Designing a nanobody against a bacterial phosphoenolpyruvate-utilizing protein

Let's begin with the surface our nanobody covers: a largely helical patch of methionines and phenylalanines, bordered by aspartates and an arginine. It belongs to a bacterial phosphoenolpyruvate-utilizing N-terminal domain-containing protein, and our sequence may represent just one domain. Every structure and outcome here is computed, so treat the effects on binding as a model's plausible estimates, untested by experiment.

Here is the target: ANAAIFEVHQMMLMDLDYVDSIKNIITTQEVNTEYAVATTGDNFSRMFASMDDAYMQGRAADVKDVSDRLLGILS

And here is the starting nanobody: QVQLQESGGGLVQPGGSLRLSCAASGLISDNIMWSWYRQAPGKERELVATTISNGSFIQYADSVKGRFTISRDNAKNTVSLQMNSLKPEDTAVYYCNLIEVTDDDTNDYWGQGTQVTVSS

The two are predicted to dock like this:
Amino acid sequence: ANAAIFEVHQMMLMDLDYVDSIKNIITTQEVNTEYAVATTGDNFSRMFASMDDAYMQGRAADVKDVSDRLLGILS
Amino acid sequence: QVQLQESGGGLVQPGGSLRLSCAASGLISDNIMWSWYRQAPGKERELVATTISNGSFIQYADSVKGRFTISRDNAKNTVSLQMNSLKPEDTAVYYCNLIEVTDDDTNDYWGQGTQVTVSS
Repeated sequence: ANAAIFEVHQMMLMDLDYVDSIKNIITTQEVNTEYAVATTGDNFSRMFASMDDAYMQGRAADVKDVSDRLLGILS
Repeated sequence: QVQLQESGGGLVQPGGSLRLSCAASGLISDNIMWSWYRQAPGKERELVATTISNGSFIQYADSVKGRFTISRDNAKNTVSLQMNSLKPEDTAVYYCNLIEVTDDDTNDYWGQGTQVTVSS
């Protein structure tokens, strides 16, 4: 697979409103950004991994990877 | 335990509309993902639409984009699928699916299915 395919996967993850979910947790639960990123990543990853759809199951790894990268930046 | 009840299926002519609903009882977490799947005779079950209760995530199968709209009412623990511009190839049993995430578990629940038939 070429790099464009992997970039499309990452762009589609952003289209899943991942960032909006993080912001919503911060504002409604009054928690810091690191907690919101960890919580959202775990919830989304477990949800996607459980779906009966191979495409969405593949998104579970993408969500975990993005969450881990963000947590590394915020540390 | 979580119970799912679908409703809204039926027989409709091509170009028509139907609205499916699914209600959940017994939920213990706000971290849930709603999905609609469908299975036509002789075919594998396929994802149609999905949404998450605590965010704005929505995803549709390519074959239904622009025609179907998933929506949820978190207060009533229901999800709906508005199906417009129906085609014969939309004929299937439609299943409501709910994935509930808690601290310790990920739980997967399915409705019994509701028949949608699009026929001239």

Numbering runs sequentially along each chain, without an antibody numbering scheme. At the outset, the binder's Met33 rests on the target's Met47, Phe48 and Met51, while its framework Tyr37 and Arg45 hold the target's Asp52. Every mutation is in the binder, and each design is built on the best so far, which we'll call the baseline.

Design 1. We start with p.Asn31Leu and p.Thr106Phe, and the pair scores far below the baseline. Asn31 in CDR1 only grazes the target's Asn43 and Met47, as Thr106 in CDR3 does its Arg46 and Ser50. With two larger, hydrophobic side chains, no reliable pose emerges, so we can't say which causes the trouble.

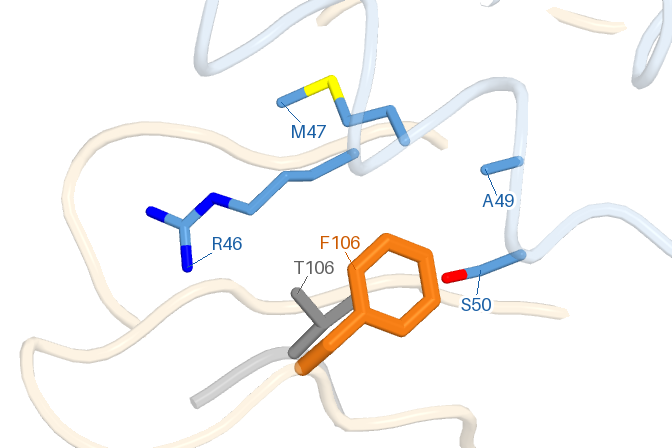
Here p.Thr106Phe is overlaid on the earlier pose near target Arg46 and Ser50, with the old side chain gray, the new one orange and target residues blue. The close-ups each come from a single predicted structure, whose polar contacts are dashed; some don't hold up in repeat predictions, and the text doesn't count them.

Design 2. Next come p.Ile99Leu and p.Thr106Asn, which together underperform in silico. Ile99 in CDR3 lies against the target's Met47, Ser50 and Met51. Both replacements alter the branching of a side chain, and shape may matter here, but the resulting pose is too uncertain to tell us. We keep the starting sequence.

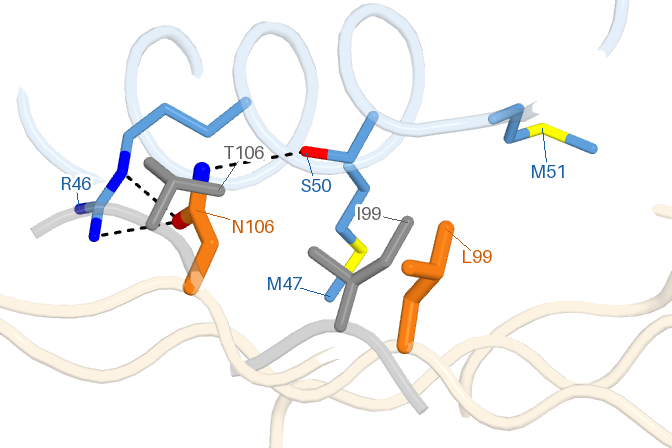
We see p.Ile99Leu and p.Thr106Asn beside target Arg46, Met47, Ser50 and Met51.

Design 3. In CDR2, p.Ser56Ile with p.Phe57Val is predicted to be tolerated, with no real gain. Ser56 hydrogen-bonds to the target's Asp17, whereas isoleucine merely brushes Asp20 and Ser21. Phe57 covers the target's Leu16, Phe48 and Met56, whereas valine finds no lasting contact. These losses don't explain the even result, and the baseline stands.

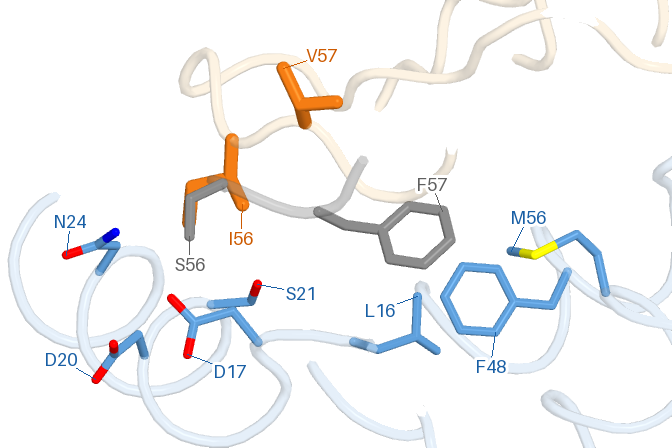
This view shows p.Ser56Ile and p.Phe57Val near target Leu16, Asp17, Phe48 and Met56.

Design 4. Combining p.Ile32Lys with p.Phe57Tyr outperforms the baseline in silico. Position 32 in CDR1 skims the target's Met47 either way. Tyr57 keeps the ring's hydrophobic partners, and adds packing and a backbone-to-backbone hydrogen bond with the target's Asp15. Elsewhere, binder Ile52 reaches target Leu16, and binder Thr106 hydrogen-bonds to target Arg46. The contacts suggest a role for tyrosine, but we can't divide the credit. Both mutations go forward.

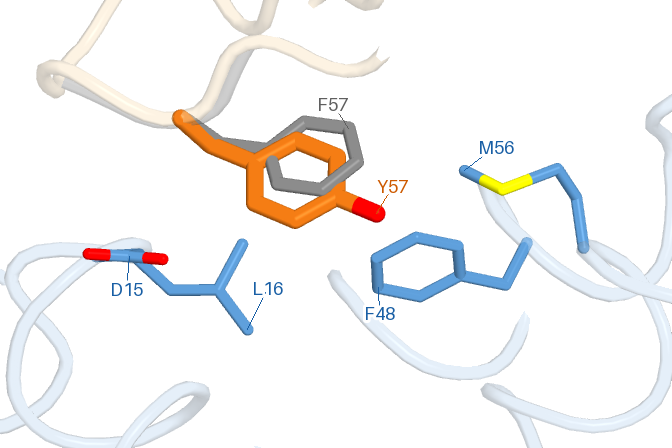
With the old binder overlaid on the new pose, p.Phe57Tyr appears beside target Asp15, Leu16, Phe48 and Met56.

Design 5. Now take p.Asn31His and p.Thr106Tyr, predicted to be severely damaging. In the baseline, Asn31 leans on the target's Asn43, and Thr106 has its bond to Arg46. With rings at both positions, the pose becomes unreliable. Perhaps these sites need compact residues, though the two effects are entangled.

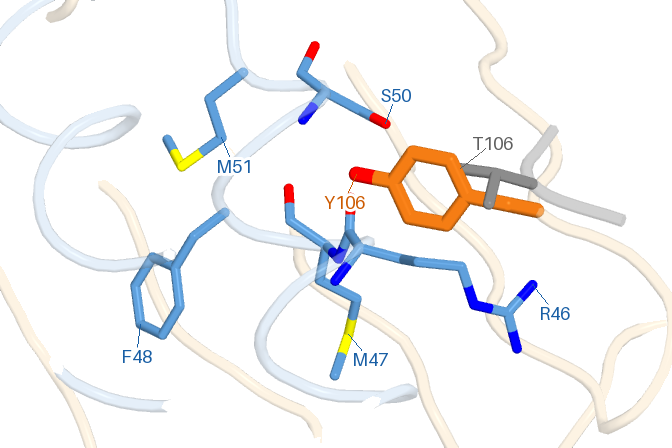
Here p.Thr106Tyr is laid onto the earlier pose near target Arg46, Met47 and Ser50.

Design 6. On its own, p.Asp105Glu scores level with the baseline. This CDR3 residue binds the target's Arg46 through its backbone, which presumably explains why a longer side chain matters little. CDR2 gains a backbone bond to target Asp17 but loses one to Asp15, along with packing on Leu16. We stay with aspartate.

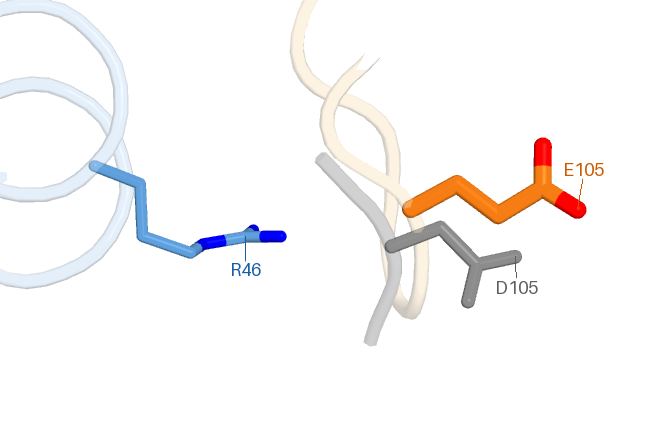
This close-up shows p.Asp105Glu beside target Arg46.

Design 7. Another single mutation, p.Asn54Lys in CDR2, is predicted to be advantageous. Asparagine lightly touches the target's Asp17 and Phe44; lysine lightly touches Asp15, Leu16, Asp17 and Asn24. No salt bridge appears, and binder Ile52 even loses its packing on target Leu16. A reasonable inference is that positive charge suits this acidic neighborhood. Lys54 joins the baseline.

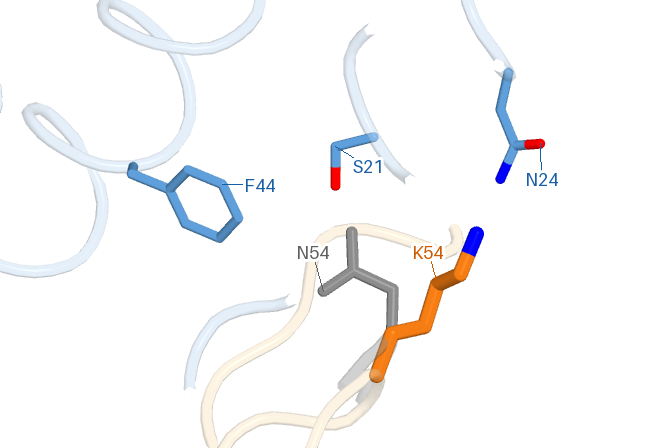
We see p.Asn54Lys near target Ser21, Asn24 and Phe44.

Design 8. With p.Lys54Thr and p.Ile99Arg, the design underperforms heavily in silico. Thr54 gives up the positive charge and just grazes target Asp15. Arg99 trades packing on the target's Ser50 and Met51 for a hydrogen bond to the Ser50 backbone. The pose shifts, and despite some new packing, binder Tyr37 lets go of target Asp52 and binder Met33 leaves Phe48. A long, charged side chain may fit poorly against methionine, but either mutation could contribute.

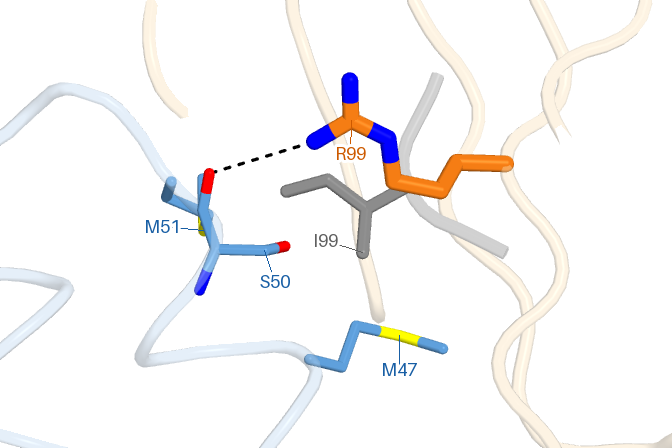
Here is p.Ile99Arg beside target Met47, Ser50 and Met51.

Design 9. The pairing of p.Lys32Asn and p.Lys54Asp scores well below the baseline, by a large margin. Position 32 still skims the target's Met47, but Asp54 now brings a negative charge close to its Asp17 and Asp20. Binder Thr106 also loses its bond to target Arg46. Repulsion would fit our reading of position 54, although two lysines disappear at once.

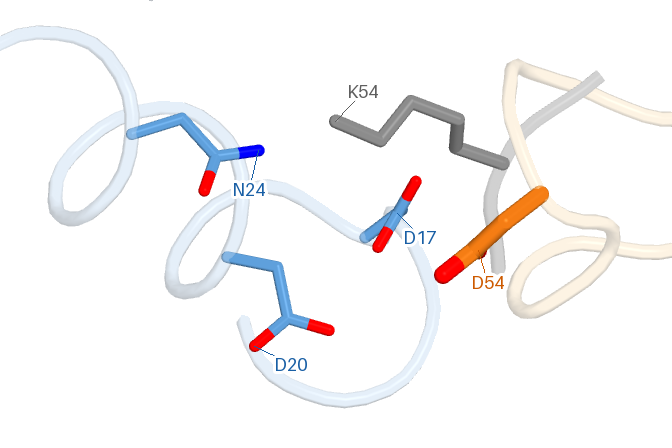
This view places p.Lys54Asp among target Asp17, Asp20 and Asn24.

Design 10. What about p.Thr106Tyr alone? It is predicted to be damaging. Tyrosine replaces threonine's hydrogen bond to the target's Arg46 with one to Ser50, and packs against Arg46, Met47 and Ser50. That sounds attractive, but the pose moves: CDR1 picks up target Leu16, while binder Met33 leaves Met47, binder Leu47 leaves Met51, and binder Tyr37 loses its bond to Asp52. The ring seems to make its contacts at the expense of the core.

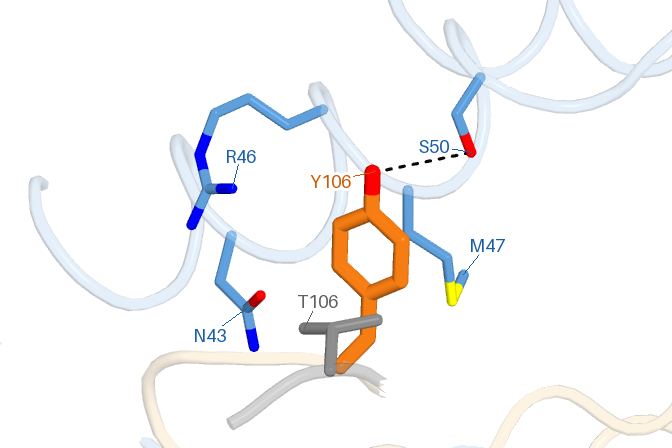
With the old binder laid onto the new pose, p.Thr106Tyr is shown near target Arg46, Met47 and Ser50.

Design 11. Bringing in p.Ser56Leu and p.Asp103Trp is predicted to be highly damaging. Leu56 retains a backbone bond to the target's Asp15 and adds packing on Met14 and Asp15. In CDR3, Asp103 hardly meets target Arg46, whereas Trp103 bonds through its backbone to Asn43. Meanwhile, binder Ile52 exchanges target Phe44 for other partners, Tyr57 loses target Phe48, and Ile99 loses target Ser50. Again, added bulk may disturb the central fit.

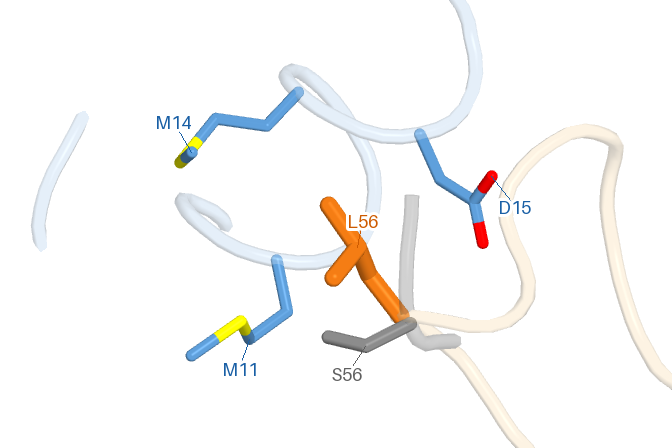
Here p.Ser56Leu appears near target Met11, Met14 and Asp15, with the old binder overlaid on the new pose.

Design 12. Together, p.Asn31Asp and p.Lys54Val score far below the baseline. Position 31 swaps packing on the target's Met47 for a hydrogen bond to Asn43, and Val54 has no stable partner. The binder also becomes more negative, which may be unwelcome against an acidic target, though neither mutation is isolated.

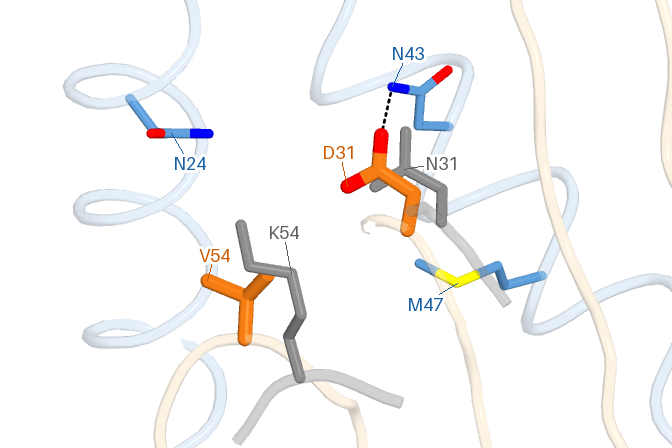
We see p.Asn31Asp and p.Lys54Val with target Asn24, Asn43 and Met47.

Design 13. The combination of p.Tyr57Arg and p.Asp103Pro underperforms in silico. Tyr57 spans the target's Met11, Asp15, Leu16, Phe48 and Met56; arginine keeps only packing on Asp15 and loses the backbone bond. Pro103, like aspartate, just brushes target Arg46. Losing the ring may contribute, but remember that valine at 57 was tolerated alongside Ile56, and proline constrains the loop.

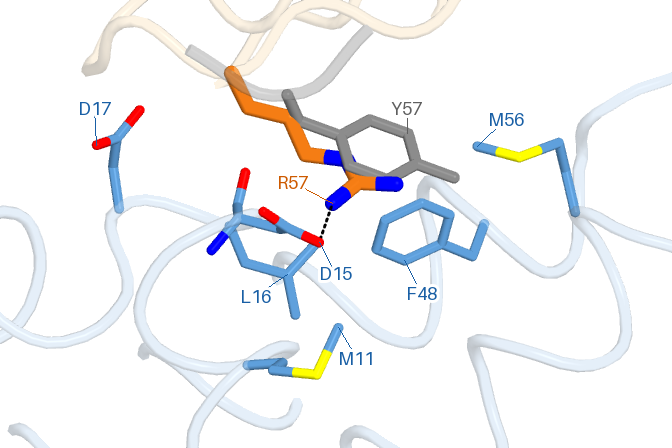
This close-up shows p.Tyr57Arg near target Met11, Asp15, Leu16, Phe48 and Met56.

Design 14. In CDR3, p.Asp104Met with p.Asp105Glu scores above the baseline. Asp104 barely reaches the target's Arg46, Met104 has no persistent contact, and Glu105 preserves the backbone bond to Arg46. So the contacts don't explain the gain. Because p.Asp105Glu alone was neutral on an earlier baseline, we might suspect the removal of a negative charge at 104. We carry both forward.

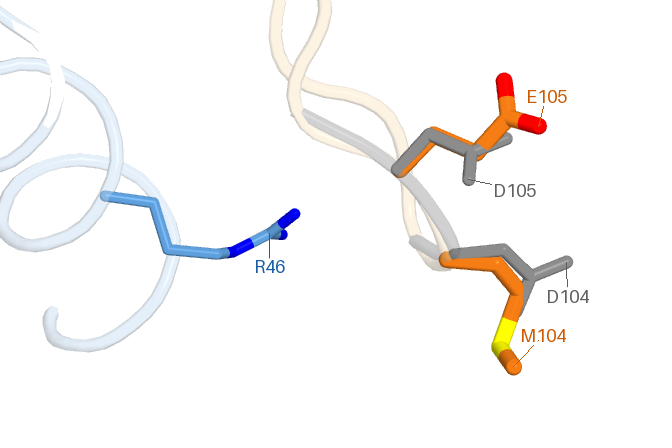
Here are p.Asp104Met and p.Asp105Glu beside target Arg46.

Design 15. Staying in CDR3, p.Val101Thr and p.Asp108Glu are jointly predicted to be damaging. Val101 sits against the target's Asn43, Arg46 and Met47, and threonine loses the Asn43 contact. Position 108 skims target Ser50 in both forms. Replacing a methyl with a hydroxyl may weaken the packing, though the glutamate could share responsibility.

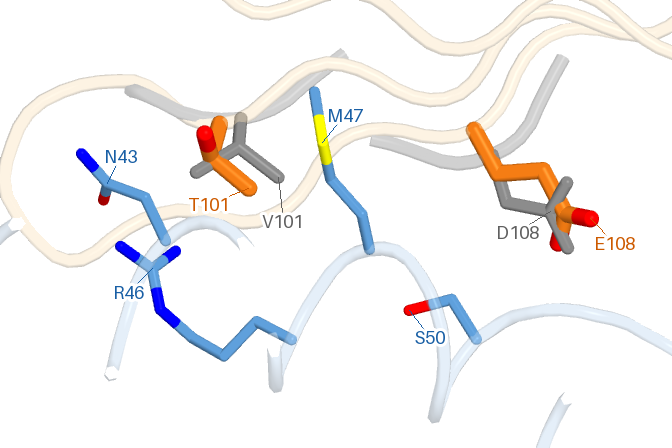
We see p.Val101Thr and p.Asp108Glu near target Asn43, Arg46, Met47 and Ser50.

Design 16. By itself, p.Gly55Thr underperforms drastically in silico. Gly55 in CDR2 makes only glancing contact with the target's Asp15 and Asp17, yet threonine leaves us without a dependable pose. Glycine can adopt backbone angles that a branched residue resists, so the loop's shape may depend on it.

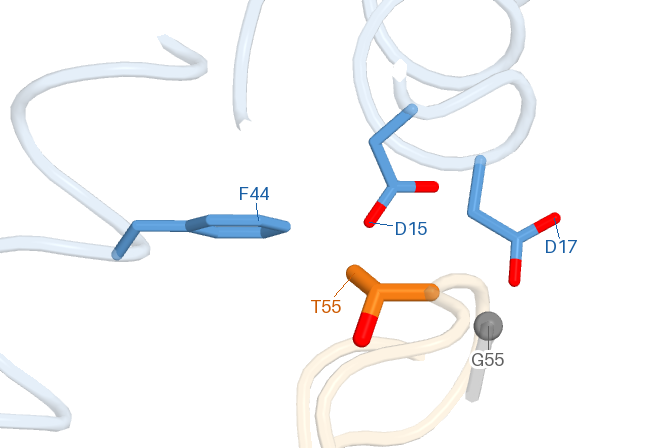
This view shows p.Gly55Thr near target Asp15, Asp17 and Phe44.

Design 17. With p.Asn31Lys and p.Ser56Glu, the design scores far below the baseline. Lys31 gives up asparagine's packing on the target's Met47 and only grazes Ser21, Asn43 and Met47. Glu56 keeps the backbone bond to target Asp15 but sets a like charge beside it. Both the lost packing and the repulsion could play a part.

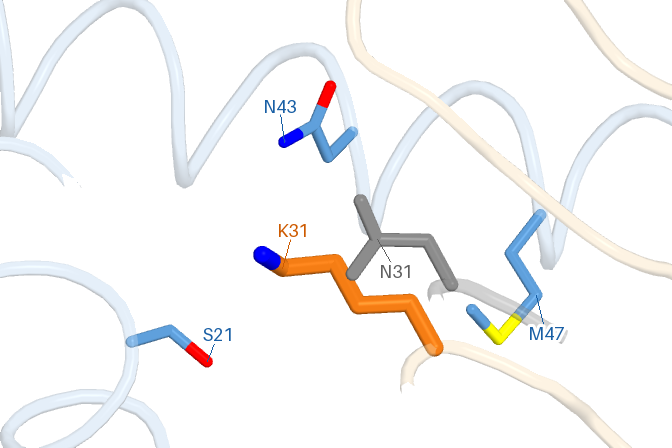
Here is p.Asn31Lys near target Ser21, Asn43 and Met47.

The best overall is therefore design 14, carrying p.Ile32Lys, p.Asn54Lys, p.Phe57Tyr, p.Asp104Met and p.Asp105Glu. It scores far above the starting nanobody, and its interface is predicted with confidence.

Here is its sequence: QVQLQESGGGLVQPGGSLRLSCAASGLISDNKMWSWYRQAPGKERELVATTISKGSYIQYADSVKGRFTISRDNAKNTVSLQMNSLKPEDTAVYYCNLIEVTDMETNDYWGQGTQVTVSS

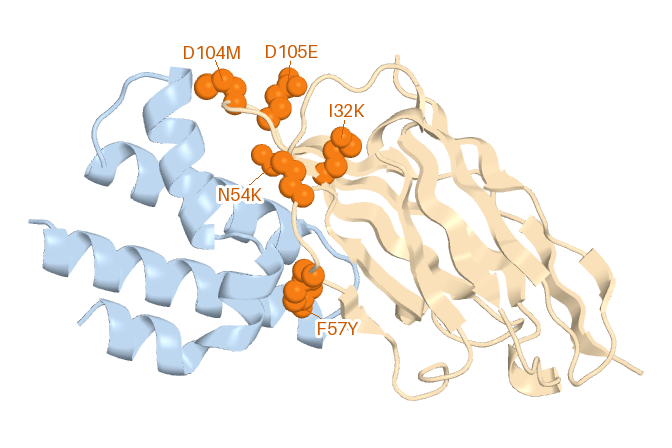
The whole final complex shows the target in pale blue, the binder in pale orange and the side chains that differ from the start as orange spheres.

So what does this target want? The predictions favor a hydrophobic center, with the binder's Met33, Leu47, Ile52, Ile99 and Val101 covering the target's Phe44, Met47, Phe48 and Met51. At one edge, binder Tyr37 and Arg45 hold target Asp52 by a hydrogen bond and a salt bridge. At another, target Arg46 is held by the backbones of binder Thr102 and Glu105, and by a small, polar Thr106. Many of these positions are never varied, so their importance is inferred from the structures.

Along the target's acidic stretch from Asp15 to Asp20, the predictions favor a positive Lys54, a flexible Gly55 and a small, neutral Ser56 in the binder. Tyr57 suits the neighboring hydrophobic patch, though a ring may not be essential. They also favor keeping Asn31, with the caveat that it only ever changes alongside another residue. What they discourage is negative charge facing the target's aspartates, polar replacements in the hydrophobic center, and bulky side chains that gain contacts at the rim while loosening the core.